The binder covers a mostly helical surface of a DUF47 family protein from Nitrososphaerota, where hydrophobic patches lie among charged side chains. The binder is a nanobody, numbered sequentially along its chain rather than by an antibody scheme. All structures and outcomes here are model predictions, and real binding may differ.

Target sequence: MKKYIIGATDVKIITLGLSIYREALLETARRFLSGYNVSHELKEAIHREVQALEELLSKMSPDSEFVLTSPDKETRSILMSGCRVFSEVFELVKSRLSEKVEKLDSKEIDYLEKRLKDLLESPVLLEA

Starting nanobody: EVQLVESGGGLVQAGGSLGLSCSASGLPLSGFYTGWYRQAPGKQREFVARISSFGVIRYADTVKGRFTISRDNAKNTVYLQMNSLKPEDTAVYYCSSSLVGRSEYWGQGTLVTVSS

The two are predicted to dock like this:
């Protein structure tokens, strides 16, 4: 039985990414109701994804570490989804901010990029 | 039923160009991560390009600068424009769509052959 600790900064990254992902899934679900002829299986898959996201988020606090004890494949996949969504939104925001502000704090940008790279390449989150 | 249908494959000479399409029914591509993978004979399937539901685009290093992915939400279609093709690009190209990697849907594939 192995324990892994996700540090507070990484927890903030993951929880923000998962929150954004949840909102994107809910928006997609609303669009289904507005006229797409969508299979029952797809609707159920989206609902299961939202439920899994909400369950994991309820166990996490962005202000503290999160302990993983022998995480299963589904838990690792959900956490990685948070990292991926955050990384993608971060690139969009970084691009927009650099166009609108005179100077970004490059040290903090570099630090976040390093944390994202470490998370996206994490053996704990990728696979056992 | 979810269905992804690739089209546009064929034979092309090295240095040439080819455009692939992936049309979807049963799911809105705008809400999904949709992209292209390829599999050459005797090799593992490899990532080529992906456009996320947020519009963020990623490419494999081997195709950057030569391939362009785009999405037309009104037509529920994702495109892959392939330029400066090389014999190494010869493969079956698959369209894939997923909810950030959890629920995956795949097309049947379309063959691209690049002759020298």

Each mutant is built on the reference, the best design so far, and compared with it. All changes are in the binder.

## Mutant 1: S53L, L99M

Ser53 in CDR2 has no stable contact. Leu99 in CDR3 rests on target Leu25, and its backbone hydrogen-bonds to target Tyr21. Predicted affinity rises, making this the reference. Leu53 grazes target Ala24, Met99 reaches target Ala45, Ile46 and Glu49, and binder Leu27 now meets target Leu42. Methionine's flexible reach may help, though either change could be responsible.

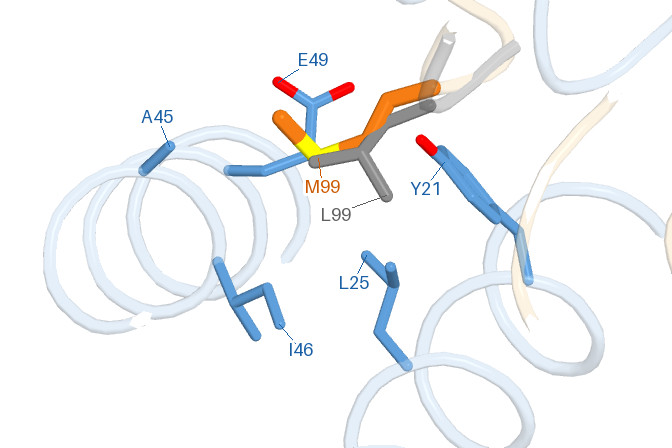
L99M is shown near target Leu25, Ala45, Ile46 and Glu49, with the old side chain gray, the new one orange and target residues blue. Here and below, any dashes link polar atoms that lie close in one sampled model; the discussion ignores those that don't recur across predictions.

## Mutant 2: G26S, G31D

In CDR1, Gly26 shares a backbone hydrogen bond with target Ser39, and Gly31 brushes target Thr28. Predicted affinity holds about level, and the reference stays. Ser26 lies against target Val38 and Ser39, while Asp31 hydrogen-bonds to target Thr28 and pairs with target Arg31. These polar bonds may only repay the cost of displacing water.

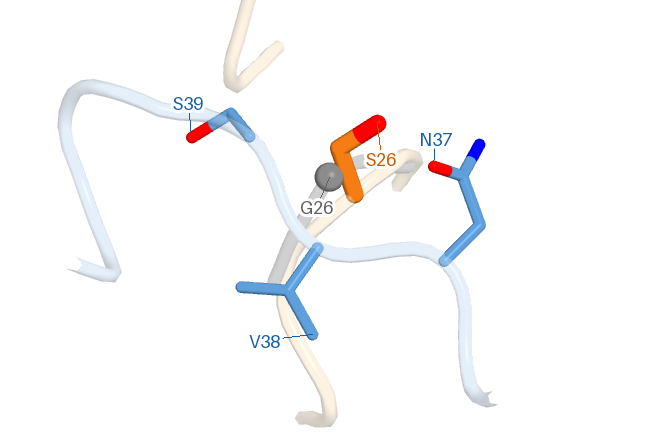
G26S is shown beside target Asn37, Val38 and Ser39.

## Mutant 3: R102L, Y105M

In CDR3, Arg102 forms salt bridges with target Glu49 and Glu74, and Tyr105 leans on target Leu42. The predicted loss is large. No reliable binding position emerges. Leucine cannot pair with glutamate, a plausible cause, but the lost aromatic ring may also matter.

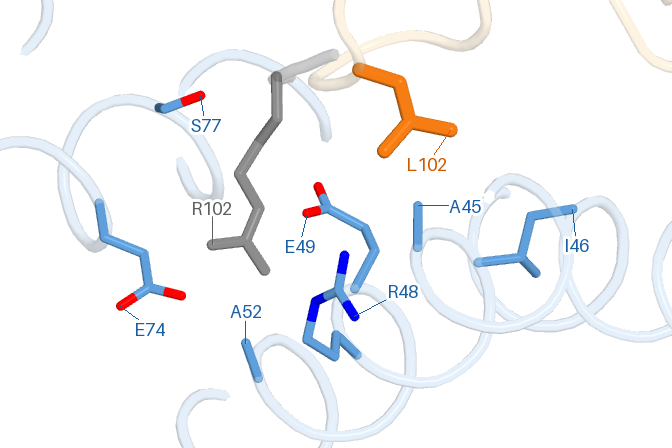
R102L is shown near target Glu49 and Glu74.

## Mutant 4: F32Y, F54Y

Binder Phe32 in CDR1 touches target Leu42, and Phe54 in CDR2 sits on target Ile20, Val85 and Val89. Predicted affinity falls sharply. The binder's placement becomes uncertain, perhaps because one or both added hydroxyls face nonpolar surface without a partner.

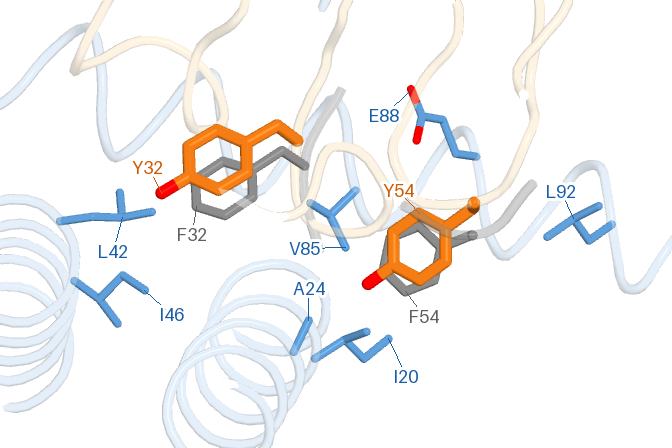
F54Y and F32Y are shown with target Ile20, Leu42 and Val85.

## Mutant 5: F32W, R58Y

Binder Phe32 rests on target Leu42, while Arg58 in CDR2 only skims target Ser87. The result is a predicted loss. Trp32 touches target Leu42 and Ile46, and Tyr58 hydrogen-bonds to target Glu88, but binder Val100 leaves target Val85. The bigger ring may shift the neighbouring loop, or the missing charge may count.

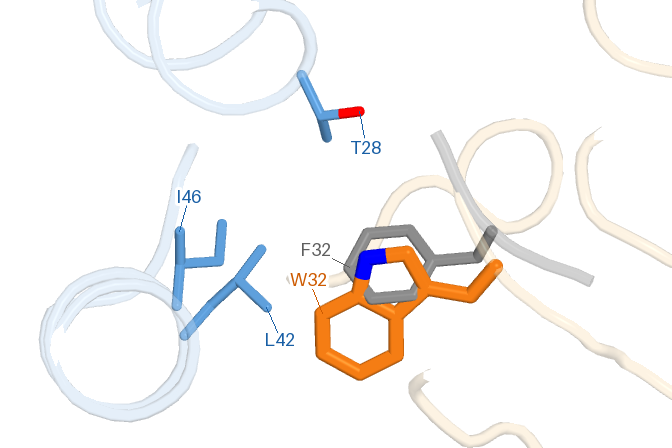
F32W is shown with target Thr28, Leu42 and Ile46.

## Mutant 6: L27E, V100Y

Leu27 in CDR1 contacts target Leu42, and Val100 in CDR3 nestles among target Tyr21, Ser81, Arg84 and Val85. Predicted affinity drops steeply. The model cannot settle on a complex. A charge against leucine and a ring in valine's space are both plausible penalties.

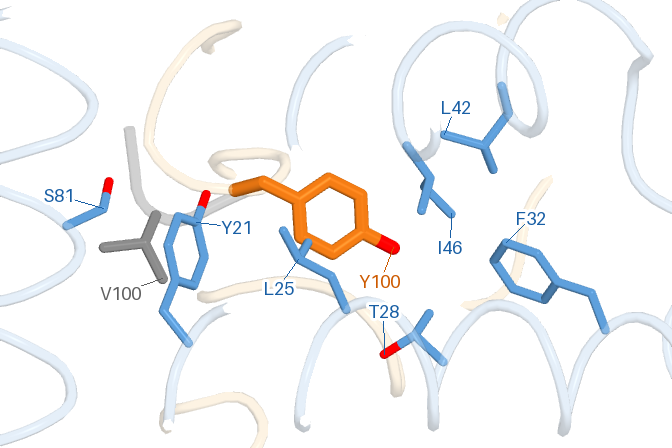
V100Y is shown near target Tyr21, Leu25 and Ser81.

## Mutant 7: P28H, S30P

In CDR1, Pro28 lies on target Phe32 and Tyr36, and Ser30 grazes target Arg31 and Phe32. Predicted affinity falls. His28 keeps only target Phe32, and Pro30 has no lasting contact. Moving the rigid proline may bend the loop unfavorably.

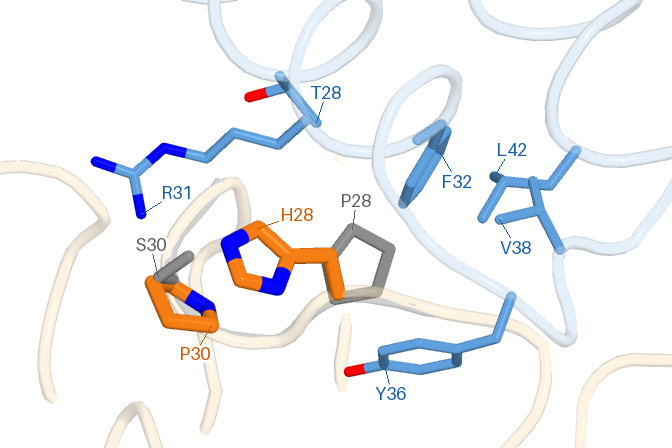
P28H and S30P are shown with target Arg31, Phe32 and Tyr36.

## Mutant 8: F32A, V100W

Binder Phe32 covers target Leu42, and Val100 occupies the site by target Tyr21 and Val85. A large predicted loss follows. No dependable arrangement is found. Alanine probably leaves a gap, and tryptophan may crowd its site.

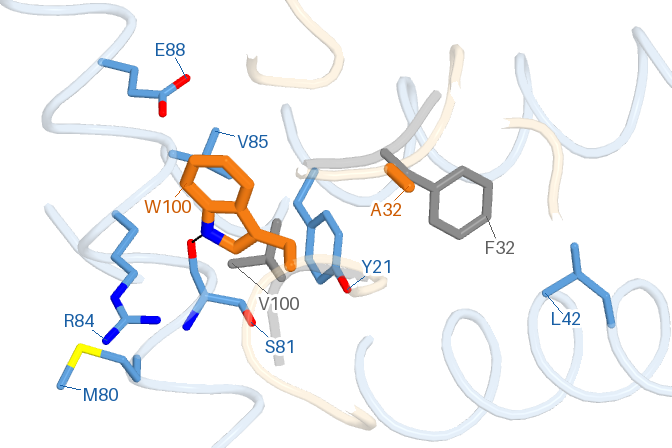
V100W and F32A are shown with target Tyr21, Leu42 and Val85.

## Mutant 9: G101N, E104R

In CDR3, Gly101 brushes target Ser77, and Glu104 has no regular partner. The pair brings a predicted gain and becomes the reference. Asn101 hydrogen-bonds to target Ser77 and Arg84 and rests against target Met80 and Ser81, while binder Pro28 picks up target Arg31. An amide seems suited to this polar spot. Arg104 makes no steady contact, though its charge could help near an acidic surface.

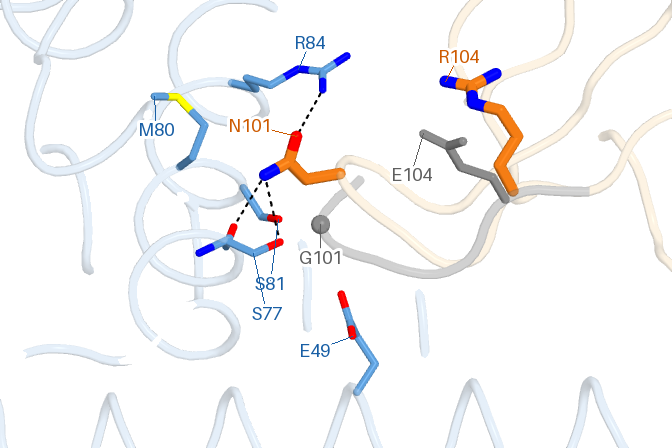
G101N and E104R are shown with target Ser77, Ser81 and Arg84.

## Mutant 10: Y33L, R102K

Tyr33 in CDR1 lies against target Glu88 and hydrogen-bonds to it, while Arg102 bridges target Glu49 and Glu74. Predicted affinity falls a long way. Leu33 finds no stable partner, Lys102 keeps only target Glu49, and binder Val56 leaves target Leu92. Leucine offers no hydrogen-bonding group, and lysine's compact tip probably cannot span both glutamates.

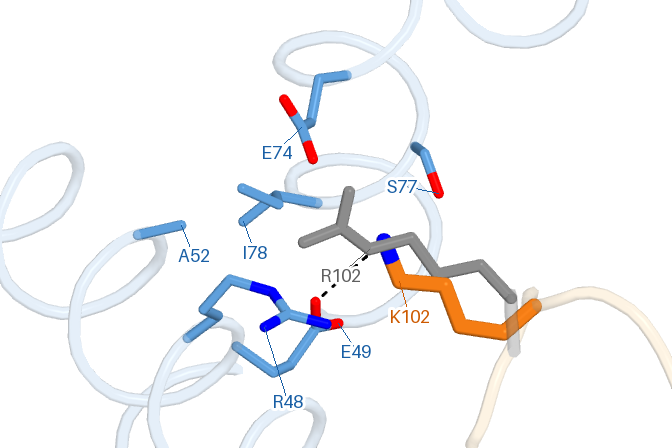
R102K is shown with target Glu49, Glu74 and Ser77.

## Mutant 11: M99Y, V100Y

Met99 touches target Ala45, Ile46 and Glu49, and Val100 sits by target Tyr21, Ser81, Arg84 and Val85. The predicted loss is severe. Tyr99 meets target Leu25, Leu42 and Ile46, and Tyr100 adds a hydrogen bond to target Glu88. However, binder Gly26 and Leu27 lose their target contacts, suggesting that the added bulk displaces CDR1.

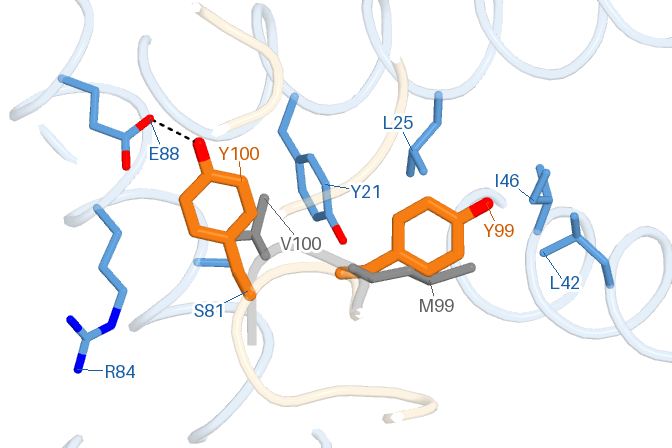
V100Y and M99Y are shown with target Tyr21, Leu42 and Glu88.

## Mutant 12: L53R, S103T

Leu53 in CDR2 and Ser103 in CDR3 lightly touch target Ala24 and Ala45, respectively. Predicted affinity is essentially unchanged, so neither change is kept. Arg53 hydrogen-bonds to target Thr28 and the Ala24 backbone, Thr103 stays marginal, and binder Asn101 swaps a bond to target Ser77 for one to Ser81. Both changed positions appear tolerant.

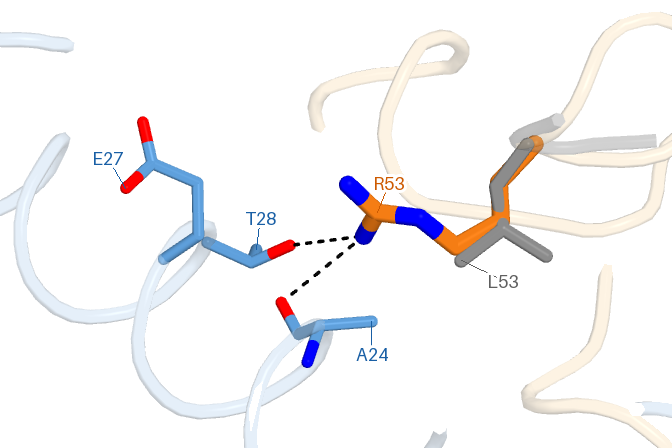
L53R is shown with target Ala24, Glu27 and Thr28.

## Mutant 13: V100I, S103A

Val100 contacts target Tyr21, Ser81, Arg84 and Val85, while Ser103 skims target Ala45. Predicted affinity rises, and this mutant takes over as the reference. Ile100 touches target Tyr21 and Ser81, with a backbone hydrogen bond to Tyr21, and Ala103 remains peripheral. Binder Phe54 gains target Ala24, and Met99 gains target Leu25. The loops may seat better, though the credit cannot be divided.

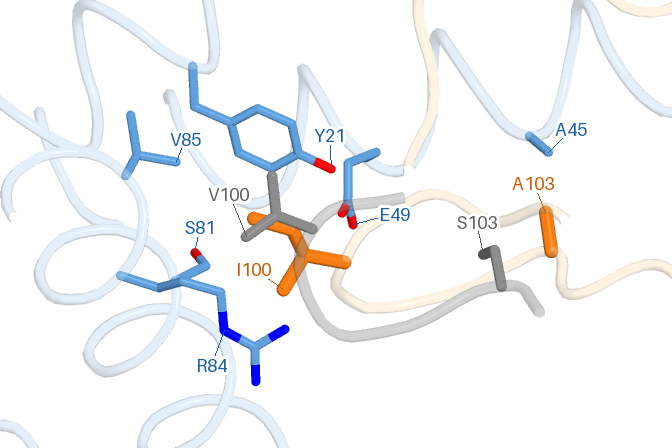
V100I and S103A are shown with target Tyr21, Ala45 and Ser81.

## Mutant 14: F32L, Y105L

Binder Phe32 now spans target Leu42 and Ile46, and Tyr105 also meets that leucine. Predicted affinity falls heavily. The model gives no trustworthy placement. Both replacements are hydrophobic, so the patch may need the shape of at least one ring.

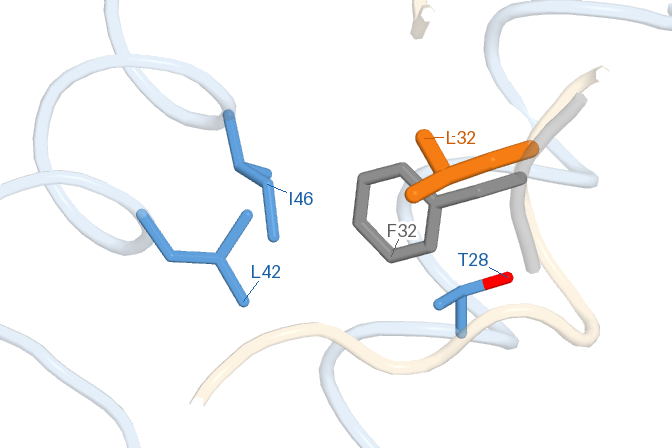
F32L is shown with target Thr28, Leu42 and Ile46.

## Mutant 15: Y33R, R102K

Tyr33 lies on target Arg84 and Glu88, hydrogen-bonding to the latter, and Arg102 pairs with target Glu49 and Glu74. The outcome is a large predicted loss. Arg33 forms a salt bridge with target Glu88, but Lys102 again misses target Glu74, and binder Ile100 loses its backbone bond. Complementary charge alone seems insufficient.

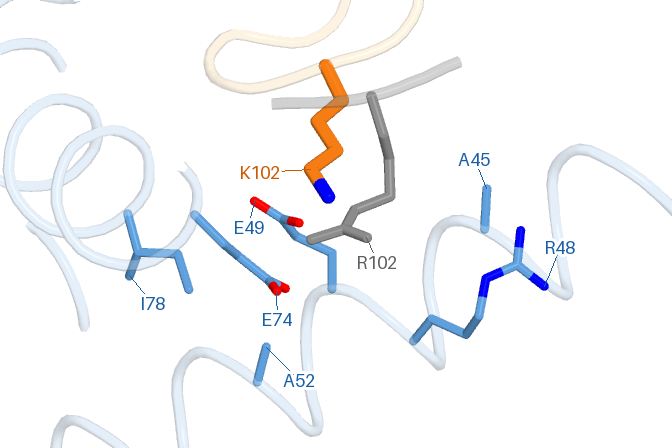
R102K is shown with target Arg48, Glu49 and Glu74.

## Mutant 16: F54I, N101D

Phe54 covers target Ile20, Ala24, Val85 and Val89, and Asn101 now hydrogen-bonds to target Glu49 and Ser77. Predicted affinity declines sharply. Ile54 touches only target Glu88 and Val89, while Asp101 trades its bonds for a salt bridge with target Arg84. Isoleucine probably underfills the patch, and target Glu49 may repel aspartate.

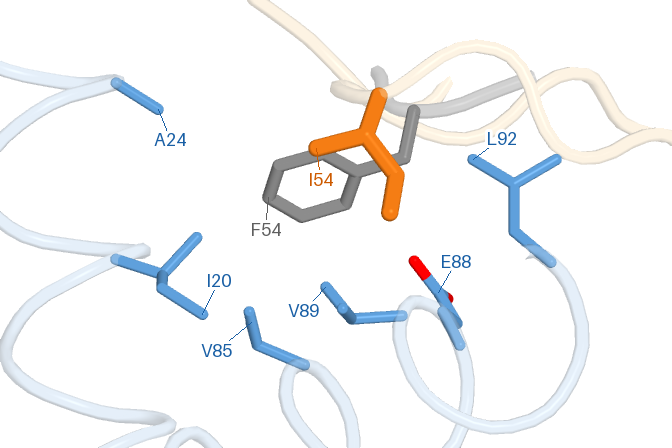
F54I is shown with target Ile20, Ala24, Val85 and Val89.

## Mutant 17: F54G, M99Y

Phe54 fills the patch around target Ile20 and Val85, and Met99 lies along target Leu25, Ala45, Ile46 and Glu49. The predicted loss is substantial. No convincing complex forms. Glycine presumably leaves the patch bare, and tyrosine may be too bulky to replace methionine.

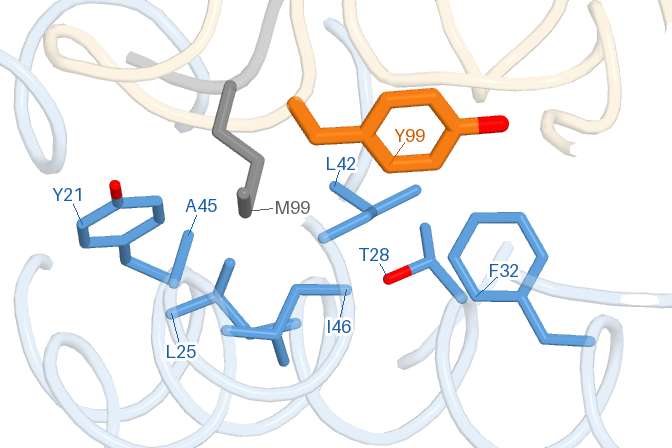
M99Y is shown with target Leu25, Ala45 and Ile46.

## What this target wants

Mutant 13 is the best design overall, with a confidently modelled interface and a large predicted gain over the start. It carries S53L, L99M, V100I, G101N, S103A and E104R.

Final nanobody: EVQLVESGGGLVQAGGSLGLSCSASGLPLSGFYTGWYRQAPGKQREFVARISLFGVIRYADTVKGRFTISRDNAKNTVYLQMNSLKPEDTAVYYCSSSMINRARYWGQGTLVTVSS

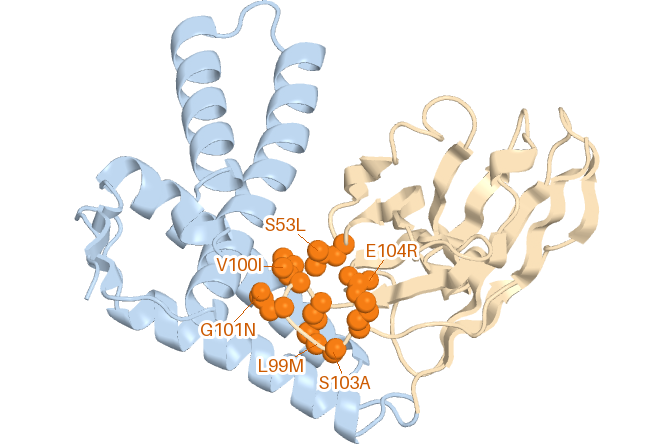
The final complex is shown with the target pale blue, the binder pale orange and the side chains that differ from the start as orange spheres.

Because changes came in pairs, each preference is an inference. The predictions favor phenylalanine at binder position 54, over target Ile20, Ala24, Val85 and Val89, and at binder position 32, beside target Leu42 and Ile46. Binder Leu27 and Tyr105 help cover that leucine, and Pro28 rests on target Phe32.

In CDR3, they favor flexible Met99 by target Leu25 and Ile46, aliphatic Ile100 by target Tyr21, neutral polar Asn101 by target Ser77, and Arg102 bridging target Glu49 and Glu74. Binder Tyr33 and Ser52 supply hydroxyls to target Glu88.

The predictions disfavor large rings at binder positions 99 and 100, replacing either phenylalanine, lysine or leucine at 102, and negative charge at 27 or 101. Extra polar contacts from binder positions 31 and 53 come with no clear predicted benefit.